# Mutating a nanobody against the toxin RelE

The target, addiction module toxin RelE from Candidatus Nomurabacteria: MLECKNMEIETVNKNIDDFLKNLEPTTNARTLRIIDFLSNYNYKLGLPYSRSLHDGLFELRIIGKKQVRIIYCFYNNKIYLLHGFVKKQNKIPKKDIDLAIERKNLLI

The starting nanobody: QVQLQESGGGLVQPGGSLRLSCAASGDTSGIDAVGWYRQAPGHQRELVAVKIDGLPAKYTESVKGRFTISRDNARKMVYLQMNSLKPEDTAVYYCNAESFRREYGDEYQYDYWGQGTQVTVSS

The predicted pose of the binder on its target:
């Protein structure tokens, strides 16, 4: 019986790489840990760490001192981190969703 | 608040076994994930094992089939059974817990860490 293997995580461009690098060190460490959860559990990862959005998009939730969100998708058996931001309101701003959609469309 | 305390580390020969224990105290009702991490000198802390409530345990590739994470909620304990130990398993091992709470409509999530227990596998 085969176990589910870790799914590879990729960032779509330098902008998301820079977002991760520029996080405060404690927030960065927590973000990387939750990304490890995503790699290990992939599509099975749910609340409080992840939730489904629309259009094949998902929200990774890093709840702590800062409310970090990373929008991601699945493509070609990989997980692509599309857009990261610090959430300041209860809802994801439309601009952040639109940017994630734009970046997802460049993969296809 | 949650406090974690590891125990059970020590010096062991290659091929040996150790069982690490992590005692949790305080308000543990909100803990939805537990895990073990390790850090060797000069290296970043890495995930060893994680158990999210309702999901199967997951392990880093190098320990699959050798290590088993388990949790006893009644005793507020988390364990790591480590079999077939190798020199590359030498590290400080940290217990981790993730807690989630919702108060007054706001969401709160906290991570808790023990102070670590040394595991040394002689070459």
């Amino acid at each position: 019986m085969l176990e589910c293997k870790n799914m590879e995580i990729e960032t779509v461009n330098k902008n998301i790489d820079d977002f991760l690098k520029n996080l405060e060190p404690t927030t960065n460490a927590r973000t990387l840990r939750i990304i490890d959860f995503l790699s290990n559990y992939n599509y099975k990862l749910g609340l409080p760490y992840s939730r489904s959005l629309h259009d094949g998009l998902f929200e990774l939730r890093i709840i702590g001192k800062k409310q970090v969100r990373i929008i991601y998708c699945f493509y070609n058996n990989k997980i692509y981190l599309l857009h990261g931001f610090v959430k300041k309101q209860n809802k994801i701003p439309k601009k952040d969703i639109d940017l994630a959609i734009e970046r997802k469309n460049l993969l296809i | 608040q949650v406090q974690l305390q590891e125990s059970g580390g020590g010096l062991v020969q290659p091929g040996g076994s150790l069982r690490l224990s992590c005692a949790a105290s305080g308000d543990t009702s909100g803990i939805d994930a537990v895990g073990w991490y390790r850090q060797a000198p000069g290296h970043q802390r890495e995930l060893v094992a994680v158990k999210i409530d309702g999901l199967p345990a997951k392990y880093t590739e190098s320990v699959k089939g050798r290590f088993t994470i388990s949790r006893d909620n009644a005793r507020k304990m988390v364990y790591l059974q480590m079999n077939s130990l190798k020199p590359e398993d030498t590290a400080v091992y940290y217990c981790n817990a993730e807690s989630f709470r919702r108060e007054y409509g706001d969401e709160y999530q906290y991570d808790y860490w023990g102070q670590g227990t040394q595991v040394t596998v002689s070459s």

The target's site includes helical residues Arg30, Arg33, Phe37, Asn40 and Tyr41, loop residues Cys4, Asn6, Pro48 and Tyr49, and strand residues Arg61 and Ile63. Numbering is sequential along each chain, with no antibody scheme applied. All structures and effects here are computed, and none is measured by experiment.

Each mutant is made from the incumbent, the best nanobody so far, and compared with it.

## Aspartate 111 to tyrosine

Problem: Is this CDR3 mutation likely to hurt the interaction with the target?

Solution: Yes, it is predicted to hurt. Asp111 forms salt bridges with target Arg30 and Arg33, whereas tyrosine only rests against them. Binder Glu98 also loses its bridge to Arg30. These arginines appear to prefer an acidic partner.

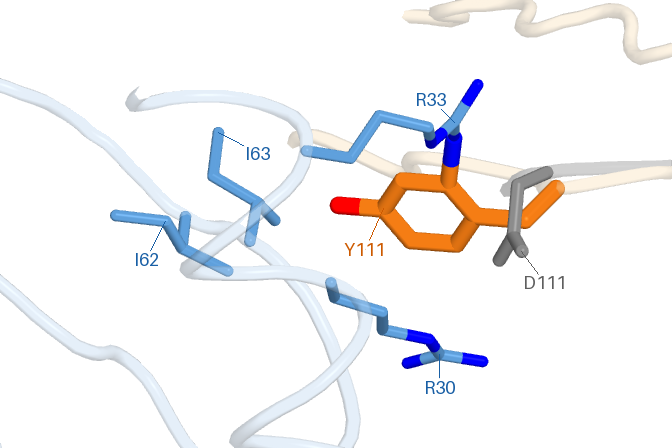
Aspartate 111 to tyrosine near Arg30 and Arg33, with the old side chain gray, the new one orange and target residues blue. Here and below, any dashes link polar atoms that lie close in one sampled model; the description keeps to bonds found in a majority of the models.

## Aspartate 32 to threonine, lysine 58 to arginine

Problem: How does binding shift, if at all, with these CDR1 and CDR2 mutations?

Solution: Predicted binding shifts downward. Thr32 keeps aspartate's hydrogen bond to target Tyr49. Arg58 keeps lysine's contacts and adds a bond to the target backbone at Asn40. Binder Glu98 loses its salt bridge with target Arg30, but the contacts offer no clear explanation overall.

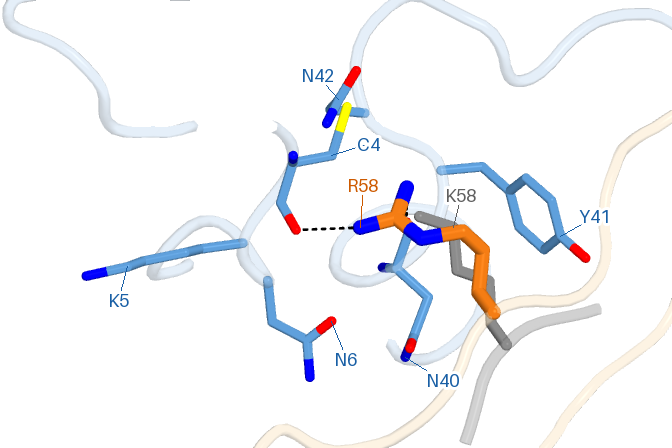
Lysine 58 to arginine near target Cys4, Asn40 and Tyr41.

## Aspartate 32 to isoleucine, glutamine 109 to methionine

Problem: Could these CDR1 and CDR3 mutations give a tighter hold?

Solution: Yes, the modelled hold is tighter, and this mutant becomes the incumbent. Ile32 trades a hydrogen bond to target Tyr49 for packing against Pro48 and Tyr49. Met109 keeps glutamine's contact with target Tyr49 and Ile63, reaches Pro48 and adds a backbone hydrogen bond to Arg30. Binder Glu98 gains a hydrogen bond to Tyr49. The proline and tyrosine rings plausibly suit nonpolar neighbors, though the credit cannot be divided between the mutations.

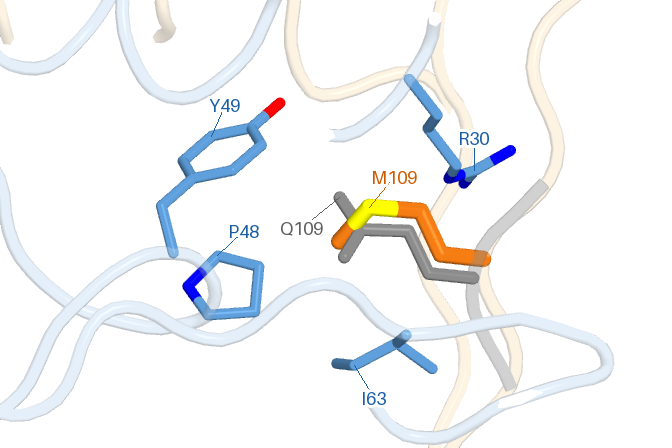
Glutamine 109 to methionine near target Arg30, Pro48, Tyr49 and Ile63.

## Phenylalanine 100 to aspartate, glutamate 107 to leucine

Problem: What does this CDR3 pair do to binding?

Solution: It greatly weakens predicted binding. Phe100 lies against target Pro48 and Ile63, while aspartate finds no lasting partner. Leu107 cannot make glutamate's salt bridge with target Arg61 and only grazes Pro48 and Ile63. Either loss could be costly.

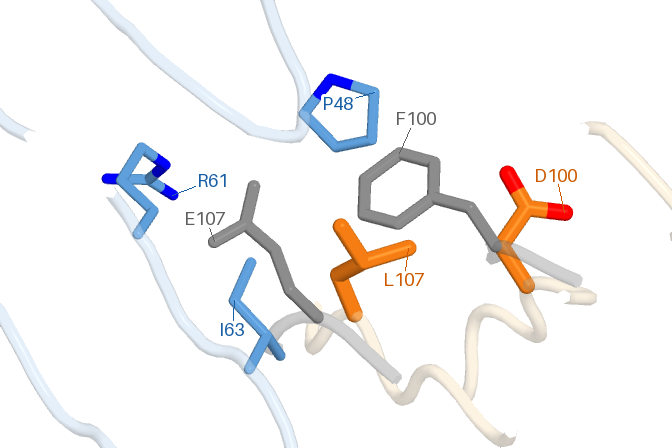
Phenylalanine 100 to aspartate and glutamate 107 to leucine near target Pro48, Arg61 and Ile63.

## Lysine 58 to histidine, glutamate 107 to tyrosine

Problem: Up, down or flat: where does binding go with these CDR2 and CDR3 mutations?

Solution: Far down, by prediction. His58 stays against target Asn40 and Tyr41, exchanging lysine's bonds to the Cys4 and Asn40 backbone for one to Asn6. Tyr107 gives up the salt bridge with target Arg61 and only brushes Ile63 and Gln67. Binder Phe100 also loses touch with Ile63.

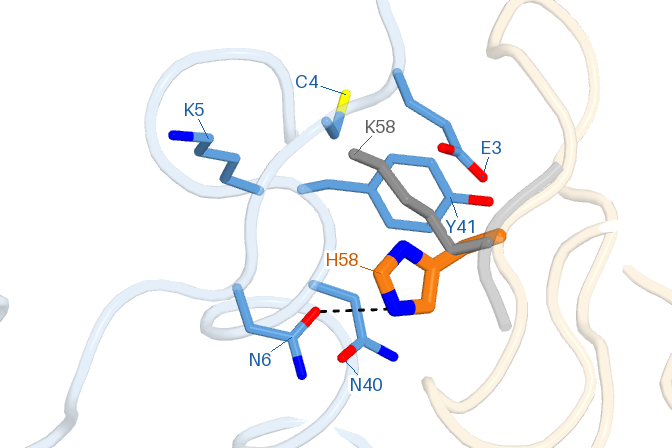
Lysine 58 to histidine near target Cys4, Asn6, Asn40 and Tyr41.

## Lysine 58 to histidine

Problem: Is this CDR2 mutation on its own likely to hurt the interaction?

Solution: No, it is predicted to help, and the mutant becomes the incumbent. Histidine lets go of the target's Cys4 backbone, but hydrogen bonds to Asn6 and Asn40 and adds a backbone bond to Tyr41. Its compact polar ring seems well matched to the asparagines. The previous mutant's decline therefore points to replacing binder Glu107 with tyrosine.

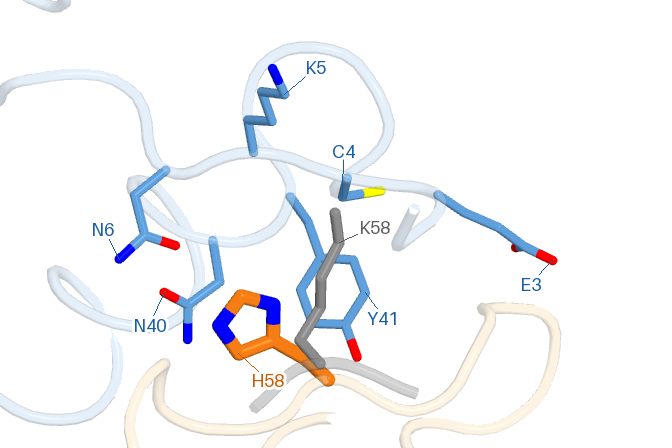
Lysine 58 to histidine alone, near target Asn6, Asn40 and Tyr41.

## Isoleucine 52 to phenylalanine, proline 56 to lysine

Problem: Which way, if any, does binding shift with this CDR2 pair?

Solution: Computed binding shifts sharply downward. Phe52 meets the same target rings as isoleucine (Phe37, Tyr41 and Tyr49), and Lys56 keeps proline's backbone bond to Tyr41. Binder Leu55 loses contact with target Lys44, and binder Met109 loses its bond to Arg30. Extra bulk may disturb the fit, but the contacts explain little of so large a drop.

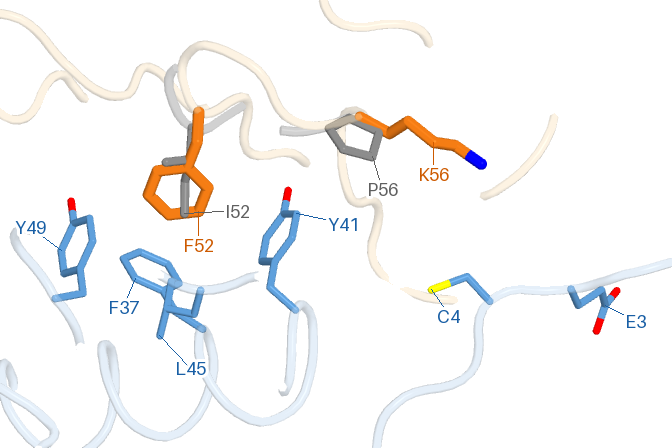
Isoleucine 52 to phenylalanine and proline 56 to lysine near target Phe37, Tyr41 and Tyr49.

## Isoleucine 32 to leucine

Problem: Could this CDR1 mutation tighten the hold?

Solution: No, the predicted hold is looser. Both isomers sit against target Pro48 and Tyr49. With leucine, however, binder His58 loses its backbone bond to target Tyr41 and binder Met109 no longer packs against Arg30. Side-chain shape may matter here by influencing how the whole nanobody sits.

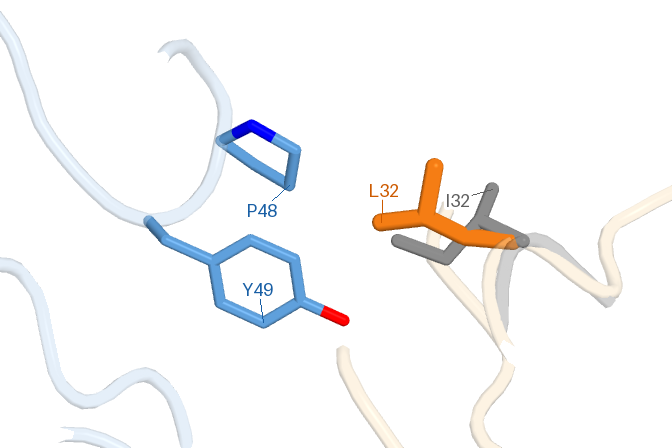
Isoleucine 32 to leucine near target Pro48 and Tyr49.

## Alanine 33 to threonine, glutamate 98 to aspartate

Problem: What do these CDR1 and CDR3 mutations do to binding?

Solution: They strengthen predicted binding, and both pass into the new incumbent. Binder Ala33 hardly reaches target Tyr49, while threonine hydrogen bonds to it and packs against Phe37. The shorter Asp98 keeps the salt bridge with target Arg33 and the bond to Tyr49, but gives up a bridge to Arg30. Threonine's hydroxyl and methyl groups could suit this aromatic spot, though neither mutation is tested alone.

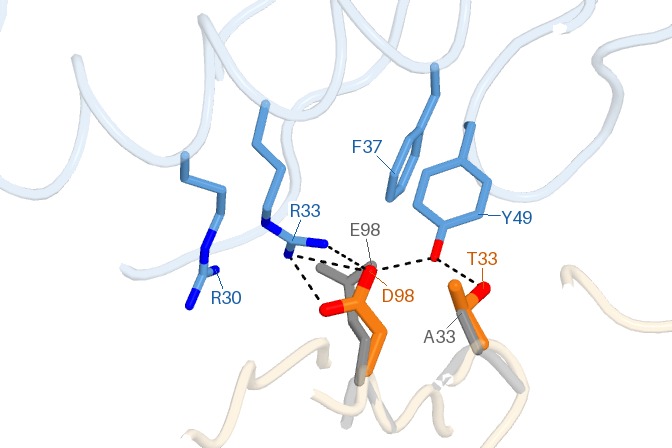
Alanine 33 to threonine and glutamate 98 to aspartate near target Arg30, Arg33, Phe37 and Tyr49.

## Isoleucine 52 to threonine

Problem: Up, down or flat: how does this CDR2 mutation affect binding?

Solution: Steeply down, in the prediction. Isoleucine spans target Phe37, Tyr41 and Tyr49, whereas threonine reaches only Tyr41. Binder His58 also loses its backbone bond to Tyr41. Threonine is probably too small and polar to fill the space among these rings.

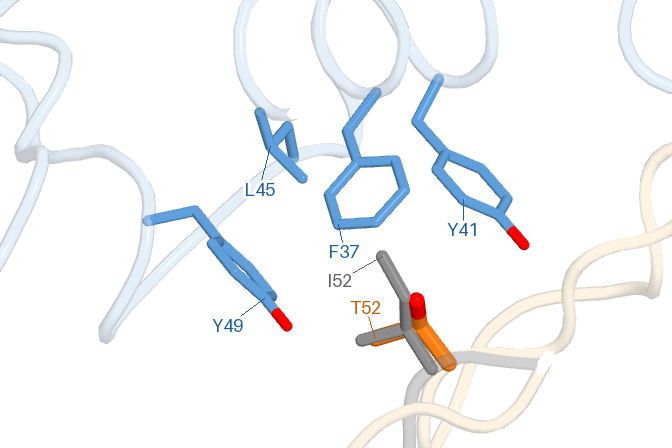
Isoleucine 52 to threonine near target Phe37, Tyr41 and Tyr49.

## Methionine 109 to glutamate

Problem: Is this CDR3 mutation likely to harm the interaction?

Solution: Yes, it is predicted to harm it badly. Glutamate forms a salt bridge with target Arg30, but binder Asp111 loses its own. Methionine's packing against target Pro48 and Tyr49 disappears, as does its backbone bond to Arg30. The mutant seems to sacrifice nonpolar contact merely to relocate a charge pair.

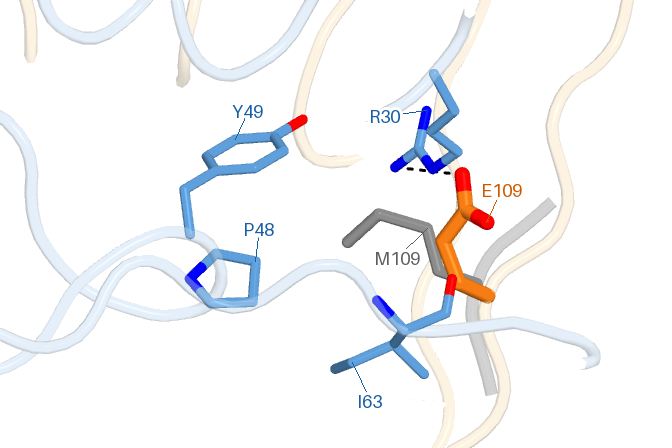
Methionine 109 to glutamate near target Arg30, Pro48, Tyr49 and Ile63.

## Proline 56 to alanine

Problem: How does binding shift, if at all, with this CDR2 mutation?

Solution: Predicted binding hardly shifts, and the incumbent keeps its proline. Alanine loses contact with target Met1 but retains the backbone hydrogen bond to Tyr41, which needs no particular side chain. The Met1 contact appears dispensable.

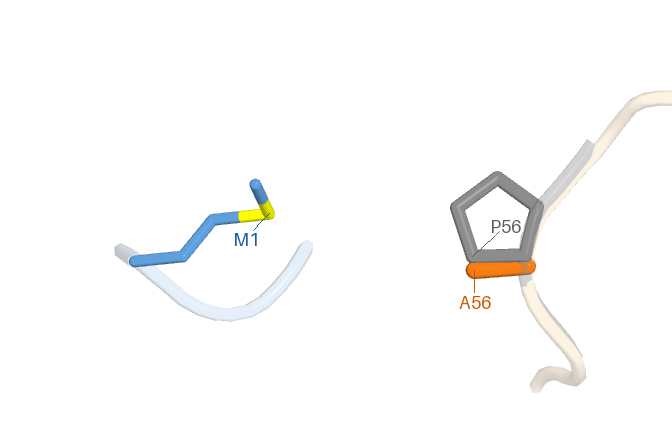
Proline 56 to alanine near target Met1.

## Isoleucine 32 to arginine, isoleucine 52 to glutamine

Problem: Could these CDR1 and CDR2 mutations give a tighter hold?

Solution: No, the predicted hold is far looser. The mutant cannot be placed reliably on the target, so its contacts are unknown. Putting charged and polar groups where the isoleucines cover target Pro48, Tyr49, Phe37 and Tyr41 is a plausible cause.

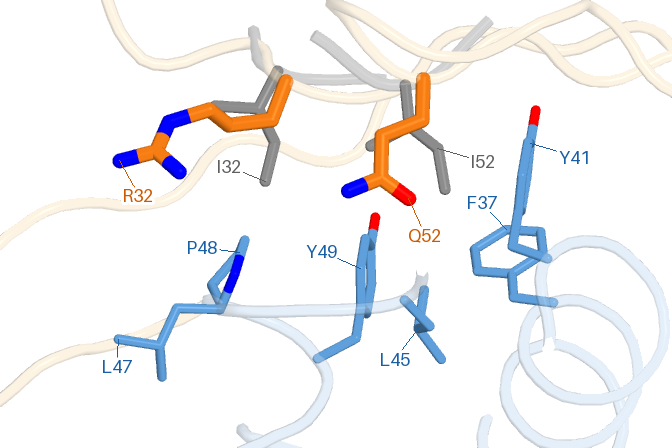
Isoleucine 32 to arginine and isoleucine 52 to glutamine near target Phe37, Tyr41, Pro48 and Tyr49.

## Isoleucine 52 to tyrosine

Problem: What does this CDR2 mutation do to binding?

Solution: It weakens predicted binding. Tyrosine keeps contact with target Tyr41 and Tyr49, reaches Leu45 and hydrogen bonds to the backbone at Gly46 and Leu47. It leaves Phe37, however, and binder His58 loses its backbone bond to Tyr41. The new bonds apparently cannot replace isoleucine's fit.

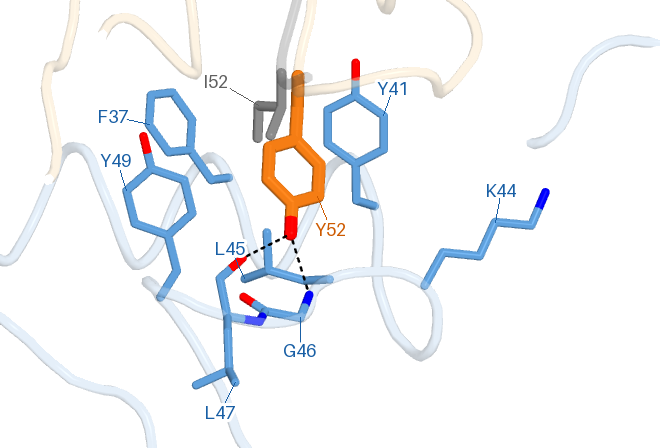
Isoleucine 52 to tyrosine near target Phe37, Tyr41, Leu45, Gly46, Leu47 and Tyr49.

## Threonine 33 to alanine, isoleucine 52 to arginine

Problem: Up, down or flat: how does binding respond to these CDR1 and CDR2 mutations?

Solution: Far down, as computed. Returning to alanine removes threonine's packing against target Phe37 and its bond to Tyr49. Arg52 bonds to the target backbone at Leu45 and Leu47 but also abandons Phe37, and binder His58 pulls away from Tyr41. Both mutations uncover the same ring, so both may contribute.

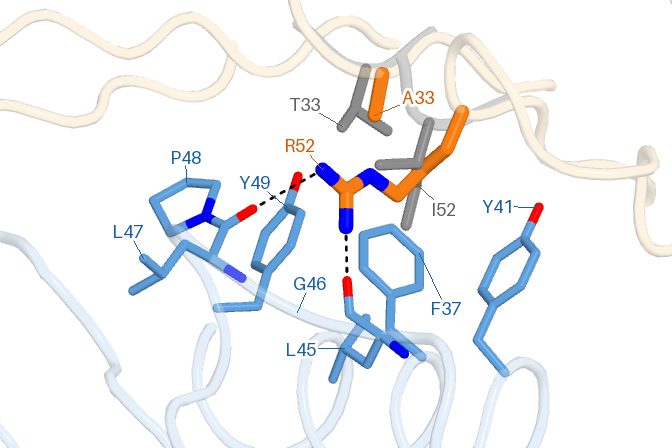
Threonine 33 to alanine and isoleucine 52 to arginine near target Phe37, Tyr41, Leu45, Leu47 and Tyr49.

## Proline 56 to valine, histidine 58 to leucine

Problem: Is this CDR2 pair likely to hurt the interaction?

Solution: Yes, it is expected to hurt. Val56 keeps the backbone bond to target Tyr41 and touches Leu2 instead of Met1. Leu58 packs against target Cys4, Asn40 and Tyr41, but its side chain cannot hydrogen bond to Asn6 or Asn40. Since position 56 tolerates alanine, losing histidine is the likelier cause, although valine is not tested alone.

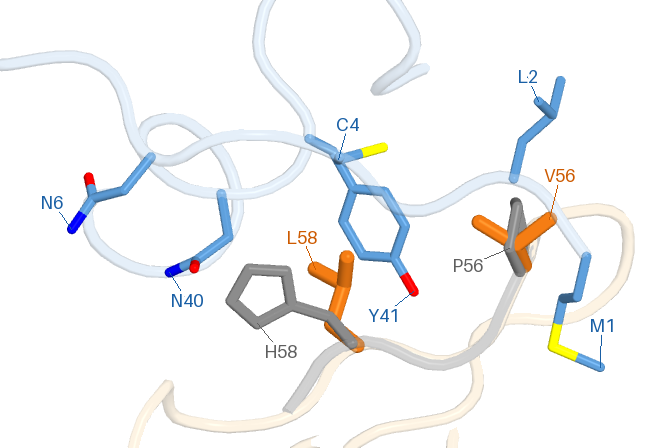
Proline 56 to valine and histidine 58 to leucine near target Met1, Leu2, Asn6, Asn40 and Tyr41.

## The resulting design and what the target wants

The best design is the last incumbent: QVQLQESGGGLVQPGGSLRLSCAASGDTSGIITVGWYRQAPGHQRELVAVKIDGLPAHYTESVKGRFTISRDNARKMVYLQMNSLKPEDTAVYYCNADSFRREYGDEYMYDYWGQGTQVTVSS

It carries the mutations to Ile32, Thr33, His58, Asp98 and Met109. Its modelled interface is confident, and it is predicted to bind far better than the starting nanobody.

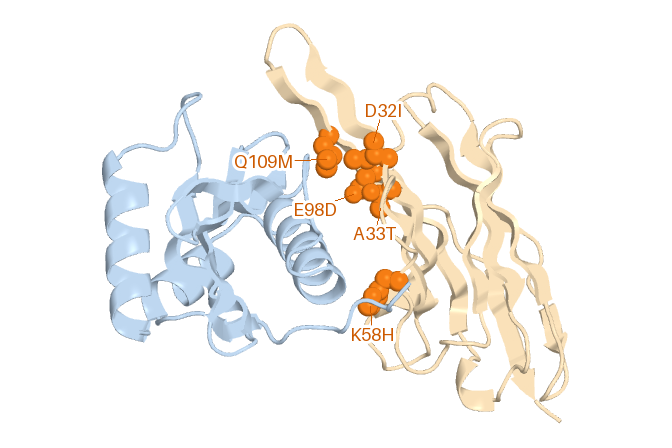
The whole final complex, with the target pale blue, the binder pale orange and side chains that differ from the start as orange spheres.

The predictions favor closely fitted nonpolar side chains over the target's Phe37, Tyr41, Pro48, Tyr49 and Ile63. Binder Ile52, Ile32 and Met109 supply them, supported by Val50 and Phe100. Shape seems to count: every mutant replacing Ile52 fares worse, as does leucine at 32.

Around this patch, the predictions favor acids facing the target's arginines: binder Asp111 at Arg30, Asp98 at Arg33 and Glu107 at Arg61. They also favor compact hydrogen-bonding residues, with binder His58 at target Asn6 and Asn40, and binder Thr33 at Tyr49. Binder position 56 contributes mainly through its backbone and accepts alanine.

The predictions argue against replacing the acids at 107 and 111 with uncharged residues, putting charge on the nonpolar patch, or trading well-fitted packing for extra hydrogen bonds or salt bridges.